# Editing a minibinder against Bacillus DNA polymerase III subunit beta

The target was DNA polymerase III subunit beta from Bacillus.

Target sequence: MKFTINRTLFIEKLEKASATVDLKNPMPALQGVLLDCNQQGMILMGSDGTETVTLVTRFNVNSGDCNEPGKVLFAAAPVLKTIKKFKSEFIGLEHKNNELKNEYCY

Starting binder sequence: SSGYSRHLILVVKPRDLAASHARVLEILQNAPSGRIEVRVAPRRDPQGRLEYAITVYYDAEDQDVVDKVERALS

Modelled complex:
């Protein structure tokens, strides 16, 4: 999975989805945020097992583009820490080695 | 909730939640919408029975796609 997205948009969506996640949950799948990306757009989903929040974002010239579709369950905090340090308008993200990484900025 | 001007609330039984939620996302993912939020939360009916609210937050530009959701789930 590989995609480009507006940095401030992604931070806003990821913070919102991650706000429902309980990091102390005994089920590992409920400790992460699910991202589903295709050519039409991106879905971010967070849940505490009781309530679920899903954020739907369409890809366009202002929001981003999907290079390789896919799904990943990932920890939001390390990704947020990394992408908040940049000042670029857009970021590129790739699922590699069982983690979601920022690979480029522009 | 915050920042959206409109919402649709769909109330479903627990047995229908998975299928209804998937159908809502399928319709909304394929629509030319720029910004939609879907929340799922439990609630109780007047008899105290468990049910779920699927709440779709959206703005006026997405009204046509949300109308499709409402018709599909009615």
């Amino acid at each position: 999975m590989k995609f480009t997205i507006n940095r401030t948009l992604f931070i806003e969506k990821l913070e919102k989805a991650s706000a429902t996640v309980d990091l102390k949950n005994p089920m590992p799948a409920l400790q992460g945020v699910l991202l589903d990306c295709n050519q039409q757009g991106m879905i971010l989903m967070g849940s505490d097992g009781t309530e679920t929040v899903t954020l739907v974002t369409r890809f366009n010239v202002n929001s981003g583009d999907c290079n390789e579709p896919g799904k990943v369950l990932f920890a939001a905090a390390p990704v947020l820490k990394t992408i908040k340090k940049f000042k670029s308008e857009f970021i590129g993200l790739e699922h590699k080695n069982n983690e979601l990484k920022n690979e480029y900025c522009y | 909730s915050s920042g959206y001007s409109r919402h649709l609330i769909l109330v479903v039984k627990p047995r229908d939640l998975a299928a209804s939620h998937a159908r809502v996302l399928e319709i909304l993912q394929n629509a030319p919408s720029g910004r939609i939020e879907v929340r799922v939360a439990p609630r109780r009916d007047p008899q105290g029975r468990l049910e779920y609210a699927i709440t779709v937050y959206y703005d006026a530009e997405d009204q046509d796609v949300v109308d499709k959701v409402e018709r599909a789930l009615s």

All structures and binding outcomes described here were predicted by computation, and none was measured.

## Design 1: R35E

R35, on the binder's second strand, only grazed target K13 and V56. Replacing it with glutamate was computed to be strongly favorable. E35 packed against target K13 and T57, forming a salt bridge with the lysine and a hydrogen bond with the threonine. Reversing the charge probably turned repulsion from K13 into attraction. This became the working design.

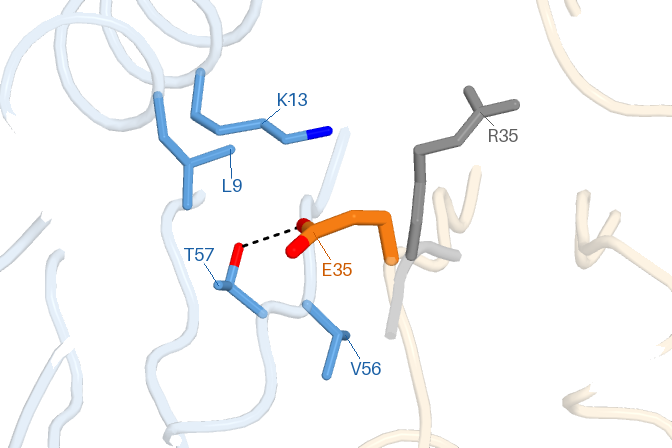
R35E is shown with the old side chain in gray, the new one in orange, and target L9, K13, V56 and T57 in blue. Dashes in these pictures mark polar contacts in a single prediction; the description keeps to bonds found in a majority of the models.

## Design 2: P32D, S33Q and P42N

Binder loop residues P32 and S33 lay at the fringe of target R58, while P42, on the second strand, rested against target T50. Together, the edits were computed to be strongly unfavorable and were dropped.

D32 and Q33 remained marginal contacts. N42 formed a backbone hydrogen bond with T50, and binder R39 gained a salt bridge to target E51, but binder Q29 and A41 lost their packing on target N38 and E51, respectively. Removing the prolines may have cost useful rigidity, although no edit was isolated.

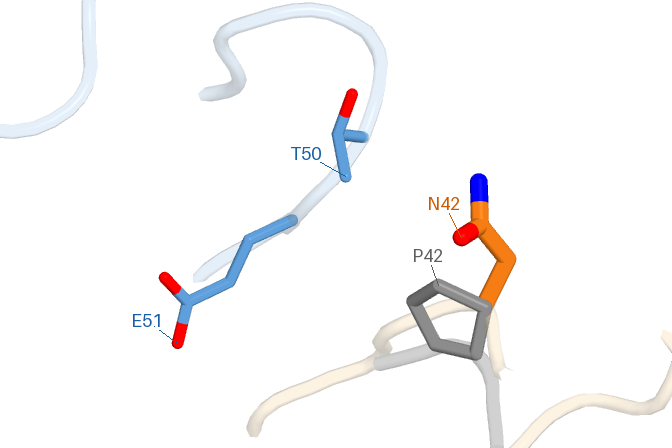
P42N is shown with target T50 and E51.

## Design 3: V66T

V66, in the binder's second helix, had no lasting contact with the target. Threonine here was computed to be unfavorable by a wide margin, so valine stayed. T66 made no steady contact either, and binder E35 lost its packing against target T57. The contacts hardly explain so large an effect, but a hydroxyl in place of a methyl group may have disturbed the binder's own fold.

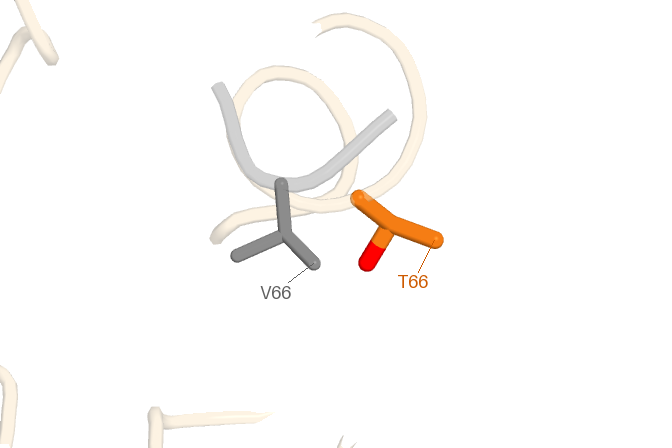
V66T is shown with the old binder laid onto the new pose and no target residue near enough to draw.

## Design 4: L28F, I36R and E37D

L28, in the binder's first helix, brushed target V56. On the second strand, I36 paired its backbone with V56, and E37 formed a salt bridge with target K16 while packing against target L55. The combination was computed to be highly unfavorable and was discarded.

The binder could no longer be placed reliably on the target. The shorter aspartate might have reached K16 poorly, or the larger residues at 28 and 36 might have crowded each other.

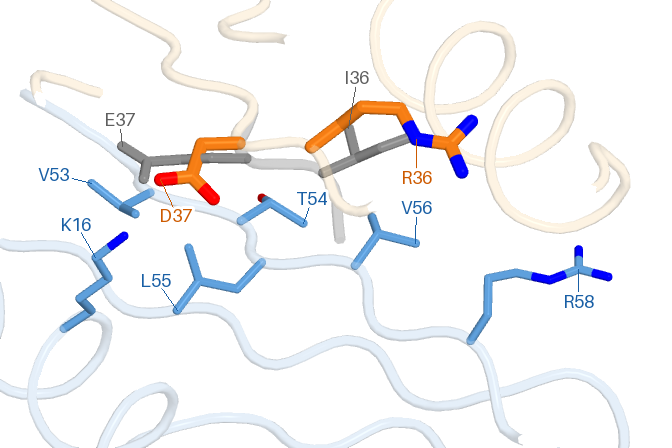
E37D and I36R are shown with target K16, V53, T54, L55, V56 and R58.

## Design 5: S2Q

S2, in the loop at the binder's N-terminus, made only glancing contact with target K16. The edit to glutamine was computed to be essentially neutral. Q2 touched K16 just as lightly, suggesting that neither side chain contributed much. The working design kept serine.

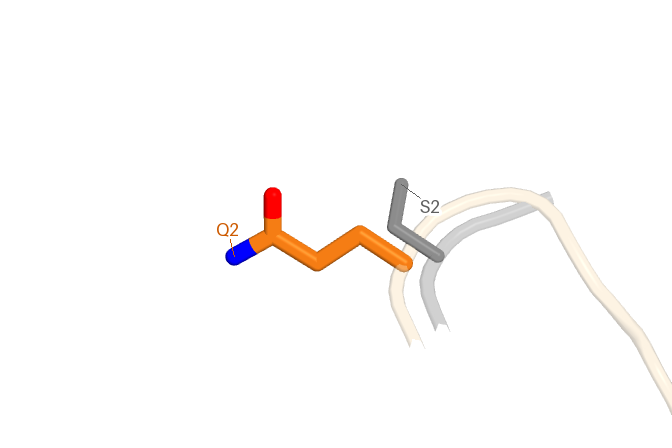
S2Q is shown with no target residue close enough to draw.

## Design 6: H21W, N30T and V40H

In the binder's first helix, H21 skimmed target M45, T52 and T54, and N30 hydrogen-bonded to target N38. V40, on the second strand, paired its backbone with T52. This set was computed to be strongly unfavorable and was not kept.

W21 packed against T54, and H40 added packing and a hydrogen bond to T52 while retaining the backbone pairing. Binder P32 and G34 also gained backbone hydrogen bonds to target R58. However, T30 lacked the bond to N38, and packing was lost between binder Q29 and N38 and between binder E35 and target T57. The new contacts may have been outweighed by these losses or by the strain of fitting larger rings.

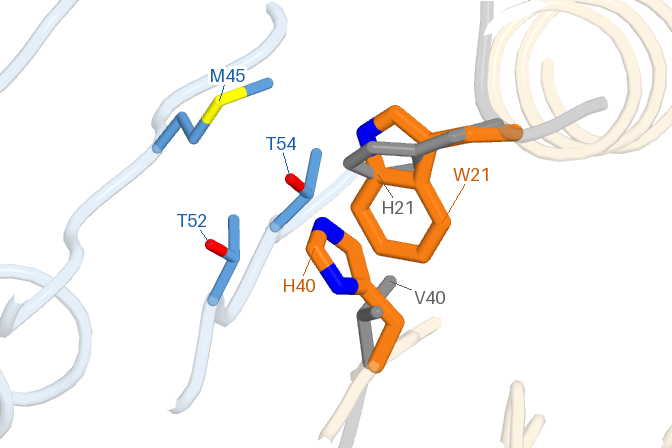
V40H and H21W are shown with target M45, T52 and T54.

## Design 7: H21T

This edit changed only binder H21, with its faint contacts to target M45, T52 and T54. Threonine was computed to be unfavorable, leaving the working design unchanged. T21 had no steady target contact, and binder Q29 no longer packed against target N38. Threonine was probably too short to reach the target, and its branched side chain is generally less suited to a helix.

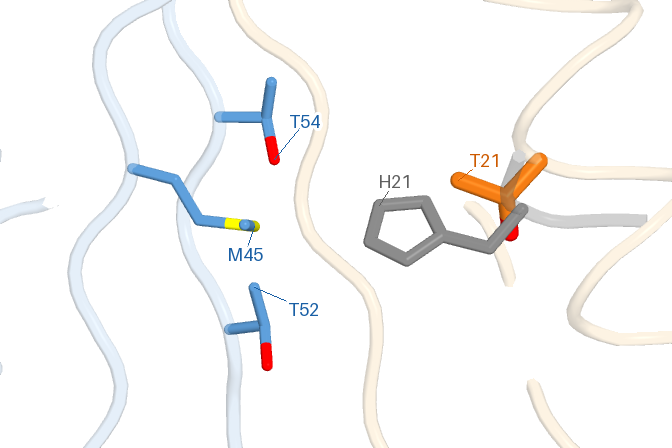
H21T is shown with target M45, T52 and T54.

## Design 8: E35L, E37W and V40Y

These edits all lay on the binder's second strand. E35 engaged target K13 and T57, E37 engaged target K16 and L55, and V40 paired with the backbone of target T52. The result was computed to be highly unfavorable and was set aside.

No dependable bound arrangement emerged. Removing the acidic partners of both lysines was a plausible cause, though the added aromatic bulk could also have interfered.

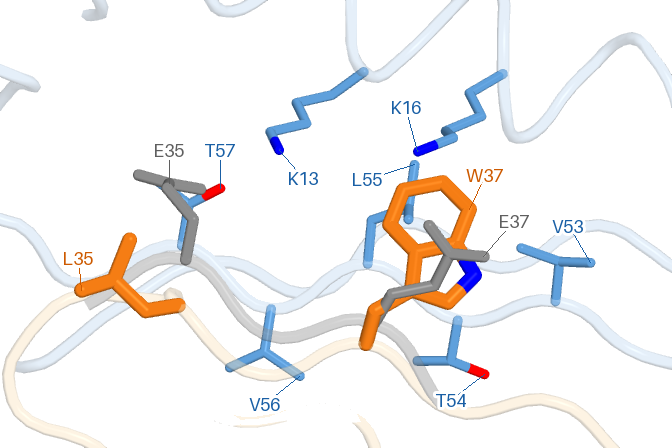
E37W and E35L are laid onto the earlier design's pose, with target K13, K16 and V53 through T57.

## Design 9: S2K, L28D and V38P

Binder S2 and L28 lightly touched target K16 and V56, respectively, while V38, midway along the second strand, paired its backbone with target T54. The edits were computed to be strongly unfavorable, and none was carried forward.

The binder's position on the target became uncertain. Proline lacks the amide hydrogen used in strand pairing, which made V38P a likely cause, but putting a charge in place of L28 may also have destabilized the binder.

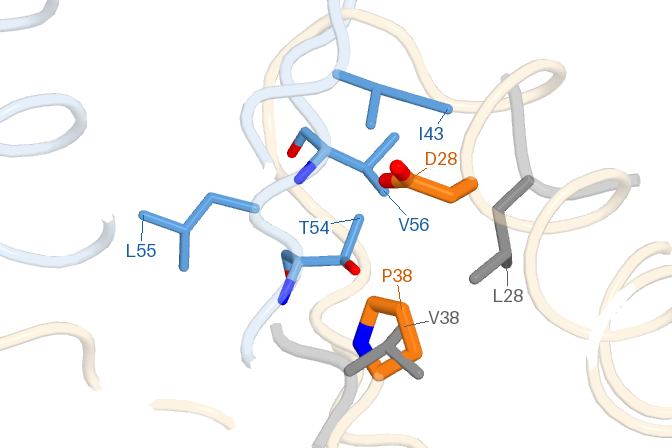
V38P and L28D are laid onto the earlier design's pose, with target I43, T54, L55 and V56.

## Design 10: H21R, I36Y and D62Y

Binder H21 sat at the edge of target M45, T52 and T54, I36 bonded to target V56 through the backbone, and loop residue D62 had no steady target contact. The combination was computed to be favorable and became the working design.

R21 hydrogen-bonded to T54, Y36 added packing against V56 while keeping the backbone bond, and Y62 stayed out of the interface. Binder Y4 gained a hydrogen bond to target K13, and binder G34 paired with the backbone of target R58, although packing of Q29 on target N38 and of E35 on target T57 was lost. Arginine's reach and tyrosine's broad ring may both have helped, but their contributions could not be separated.

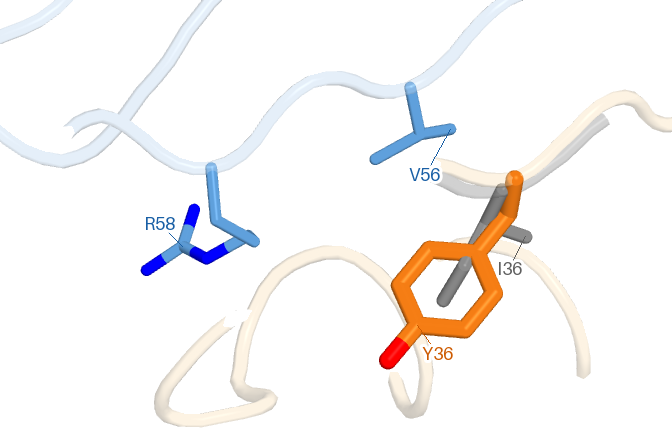
I36Y is shown with target V56 and R58.

## Design 11: R21K, S33R and E37H

In the new working design, R21 hydrogen-bonded to target T54, S33 grazed target R58, and E37 held its salt bridge to target K16. Editing them together was computed to be strongly unfavorable, so all three stayed.

K21 only brushed target M45 and T52, and R33 remained peripheral. H37 packed against target V53 and L55 without the salt bridge. Binder G34 lost its pairing with R58, although binder L28 gained a backbone hydrogen bond there and binder R39 bridged to target E51. Losing the polar links to K16 and T54 probably contributed.

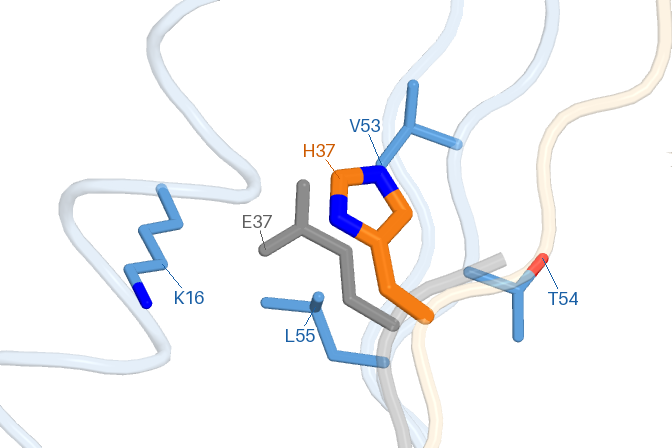
E37H is shown with target K16, V53, T54 and L55.

## Design 12: S33E, G34Y and R39W

In the binder loop, S33 lightly touched target R58 and G34 paired with its backbone. R39, on the second strand, lay against target V53. This design was computed to be unfavorable by a large margin and was dropped.

W39 packed against target T20 and V53, Y34 still made a backbone hydrogen bond to R58, and E33 stayed marginal. Binder P32 and E35 gained contacts, but L25 lost its packing on target T54, and Q29 lost its hold on target I43 and R58. The edits may together have shifted the first helix away from the target.

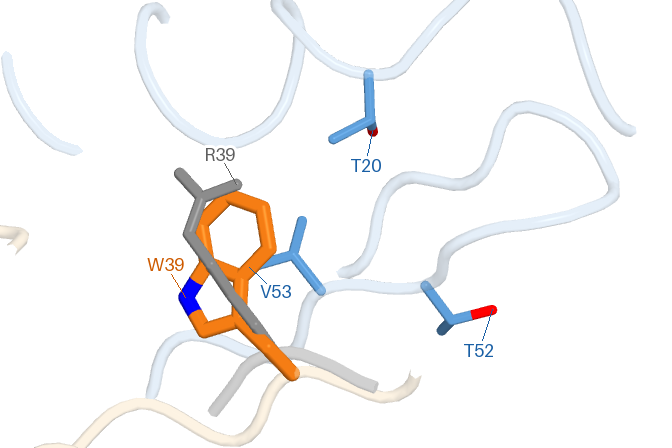
R39W is shown with target T20, T52 and V53.

## Design 13: E35H

Binder E35 formed the salt bridge with target K13. Histidine in its place was computed to be unfavorable, and glutamate was retained. H35 packed against target L9 and T57 but made no salt bridge. Together with design 1, this suggested that negative charge mattered more here than packing alone.

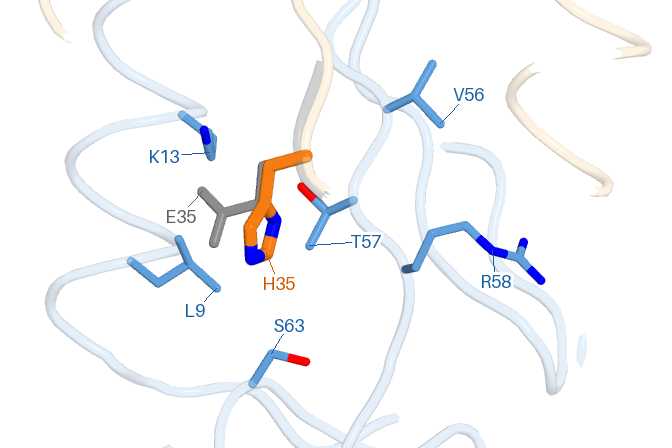
E35H is shown with target L9, K13, V56, T57, R58 and S63.

## Design 14: E35W, Y36L and R39H

Along the binder's second strand, E35 bridged to target K13, Y36 paired with and packed against target V56, and R39 rested on target V53. The edits were computed to be highly unfavorable and were not adopted.

W35 spread across target K13, L44, L55, V56 and T57 without a salt bridge. L36 kept only the backbone bond, and H39 added a hydrogen bond to target E51. Binder Q29 and G34 lost their bonds to target R58. The extra packing apparently did not make up for the lost interactions, though no single edit could be blamed.

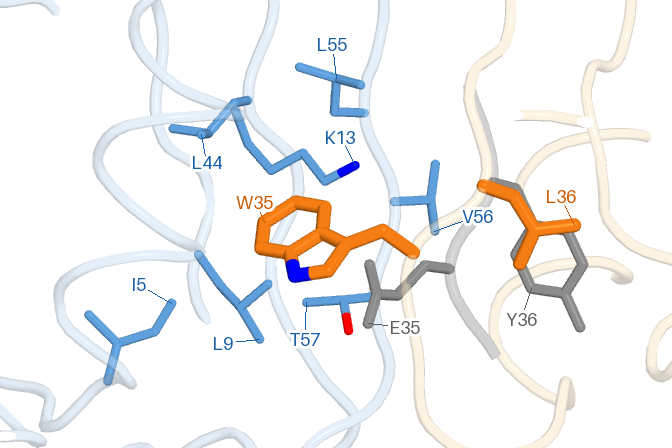
E35W and Y36L are shown with target I5, L9, K13, L44, L55, V56 and T57.

## Design 15: R39F

Binder R39, which packed against target V53, was edited alone. Phenylalanine was computed to be unfavorable, so arginine remained. F39 packed against target E51 and V53, and binder E37 also reached V53, but binder Y4 lost its hydrogen bond to target K13. Arginine may better suit the nearby acidic E51, with which it formed a salt bridge in designs 2 and 11, though not in the working design.

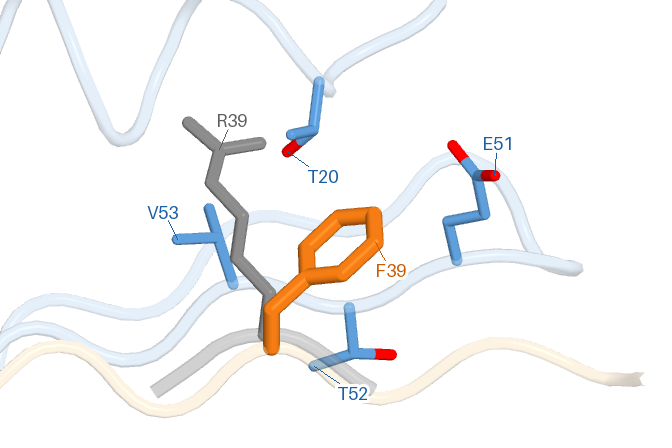
R39F is shown with target T20, E51, T52 and V53.

## Design 16: G34D

G34, in the loop leading into the binder's second strand, paired its backbone with target R58. Aspartate was computed to be strongly unfavorable and was rejected. The binder had no well-defined placement, even though the edit offered an acid near an arginine. Glycine probably allowed a backbone shape or close approach that larger residues made difficult.

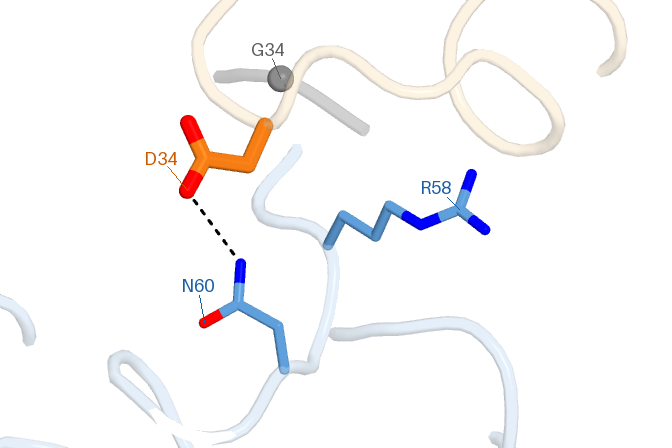
G34D is shown with target R58 and N60.

## The final design

Design 10 was the best overall, carrying H21R, R35E, I36Y and D62Y. Relative to the starting binder it was computed to be strongly favorable, and its interface was predicted with confidence.

Final binder sequence: SSGYSRHLILVVKPRDLAASRARVLEILQNAPSGEYEVRVAPRRDPQGRLEYAITVYYDAEYQDVVDKVERALS

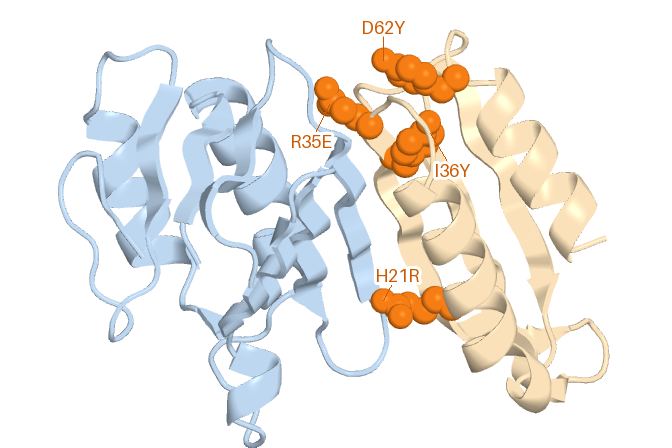
The final complex is shown with the target in pale blue, the binder in pale orange, and side chains that differ from the start as orange spheres.

## What this target wants from a binder

The predictions favored a binder that pairs with the target's strand, with the backbones of binder G34, Y36, V38 and V40 bonded to target R58, V56, T54 and T52, respectively. Single edits supported glycine at binder position 34, glutamate at 35 opposite target K13, arginine at 39 beside target V53, and valine at 66, away from the interface.

Grouped edits gave less direct support for glutamate at 37 opposite target K16, tyrosine at 36 against target V56, and a long hydrogen-bond donor such as arginine at 21 reaching target T54. Binder L25 and Q29 added packing from the first helix, as did A41 and P42 at the end of the strand.

The predictions disfavored trading the charged residues of the binder's strand for aromatic rings, even when contacts multiplied. They also disfavored combinations that put proline into the middle of that strand or removed it from positions 32 and 42. Overall, they favored preserving the backbone pairing and matching the target's lysines with acidic side chains over adding bulk.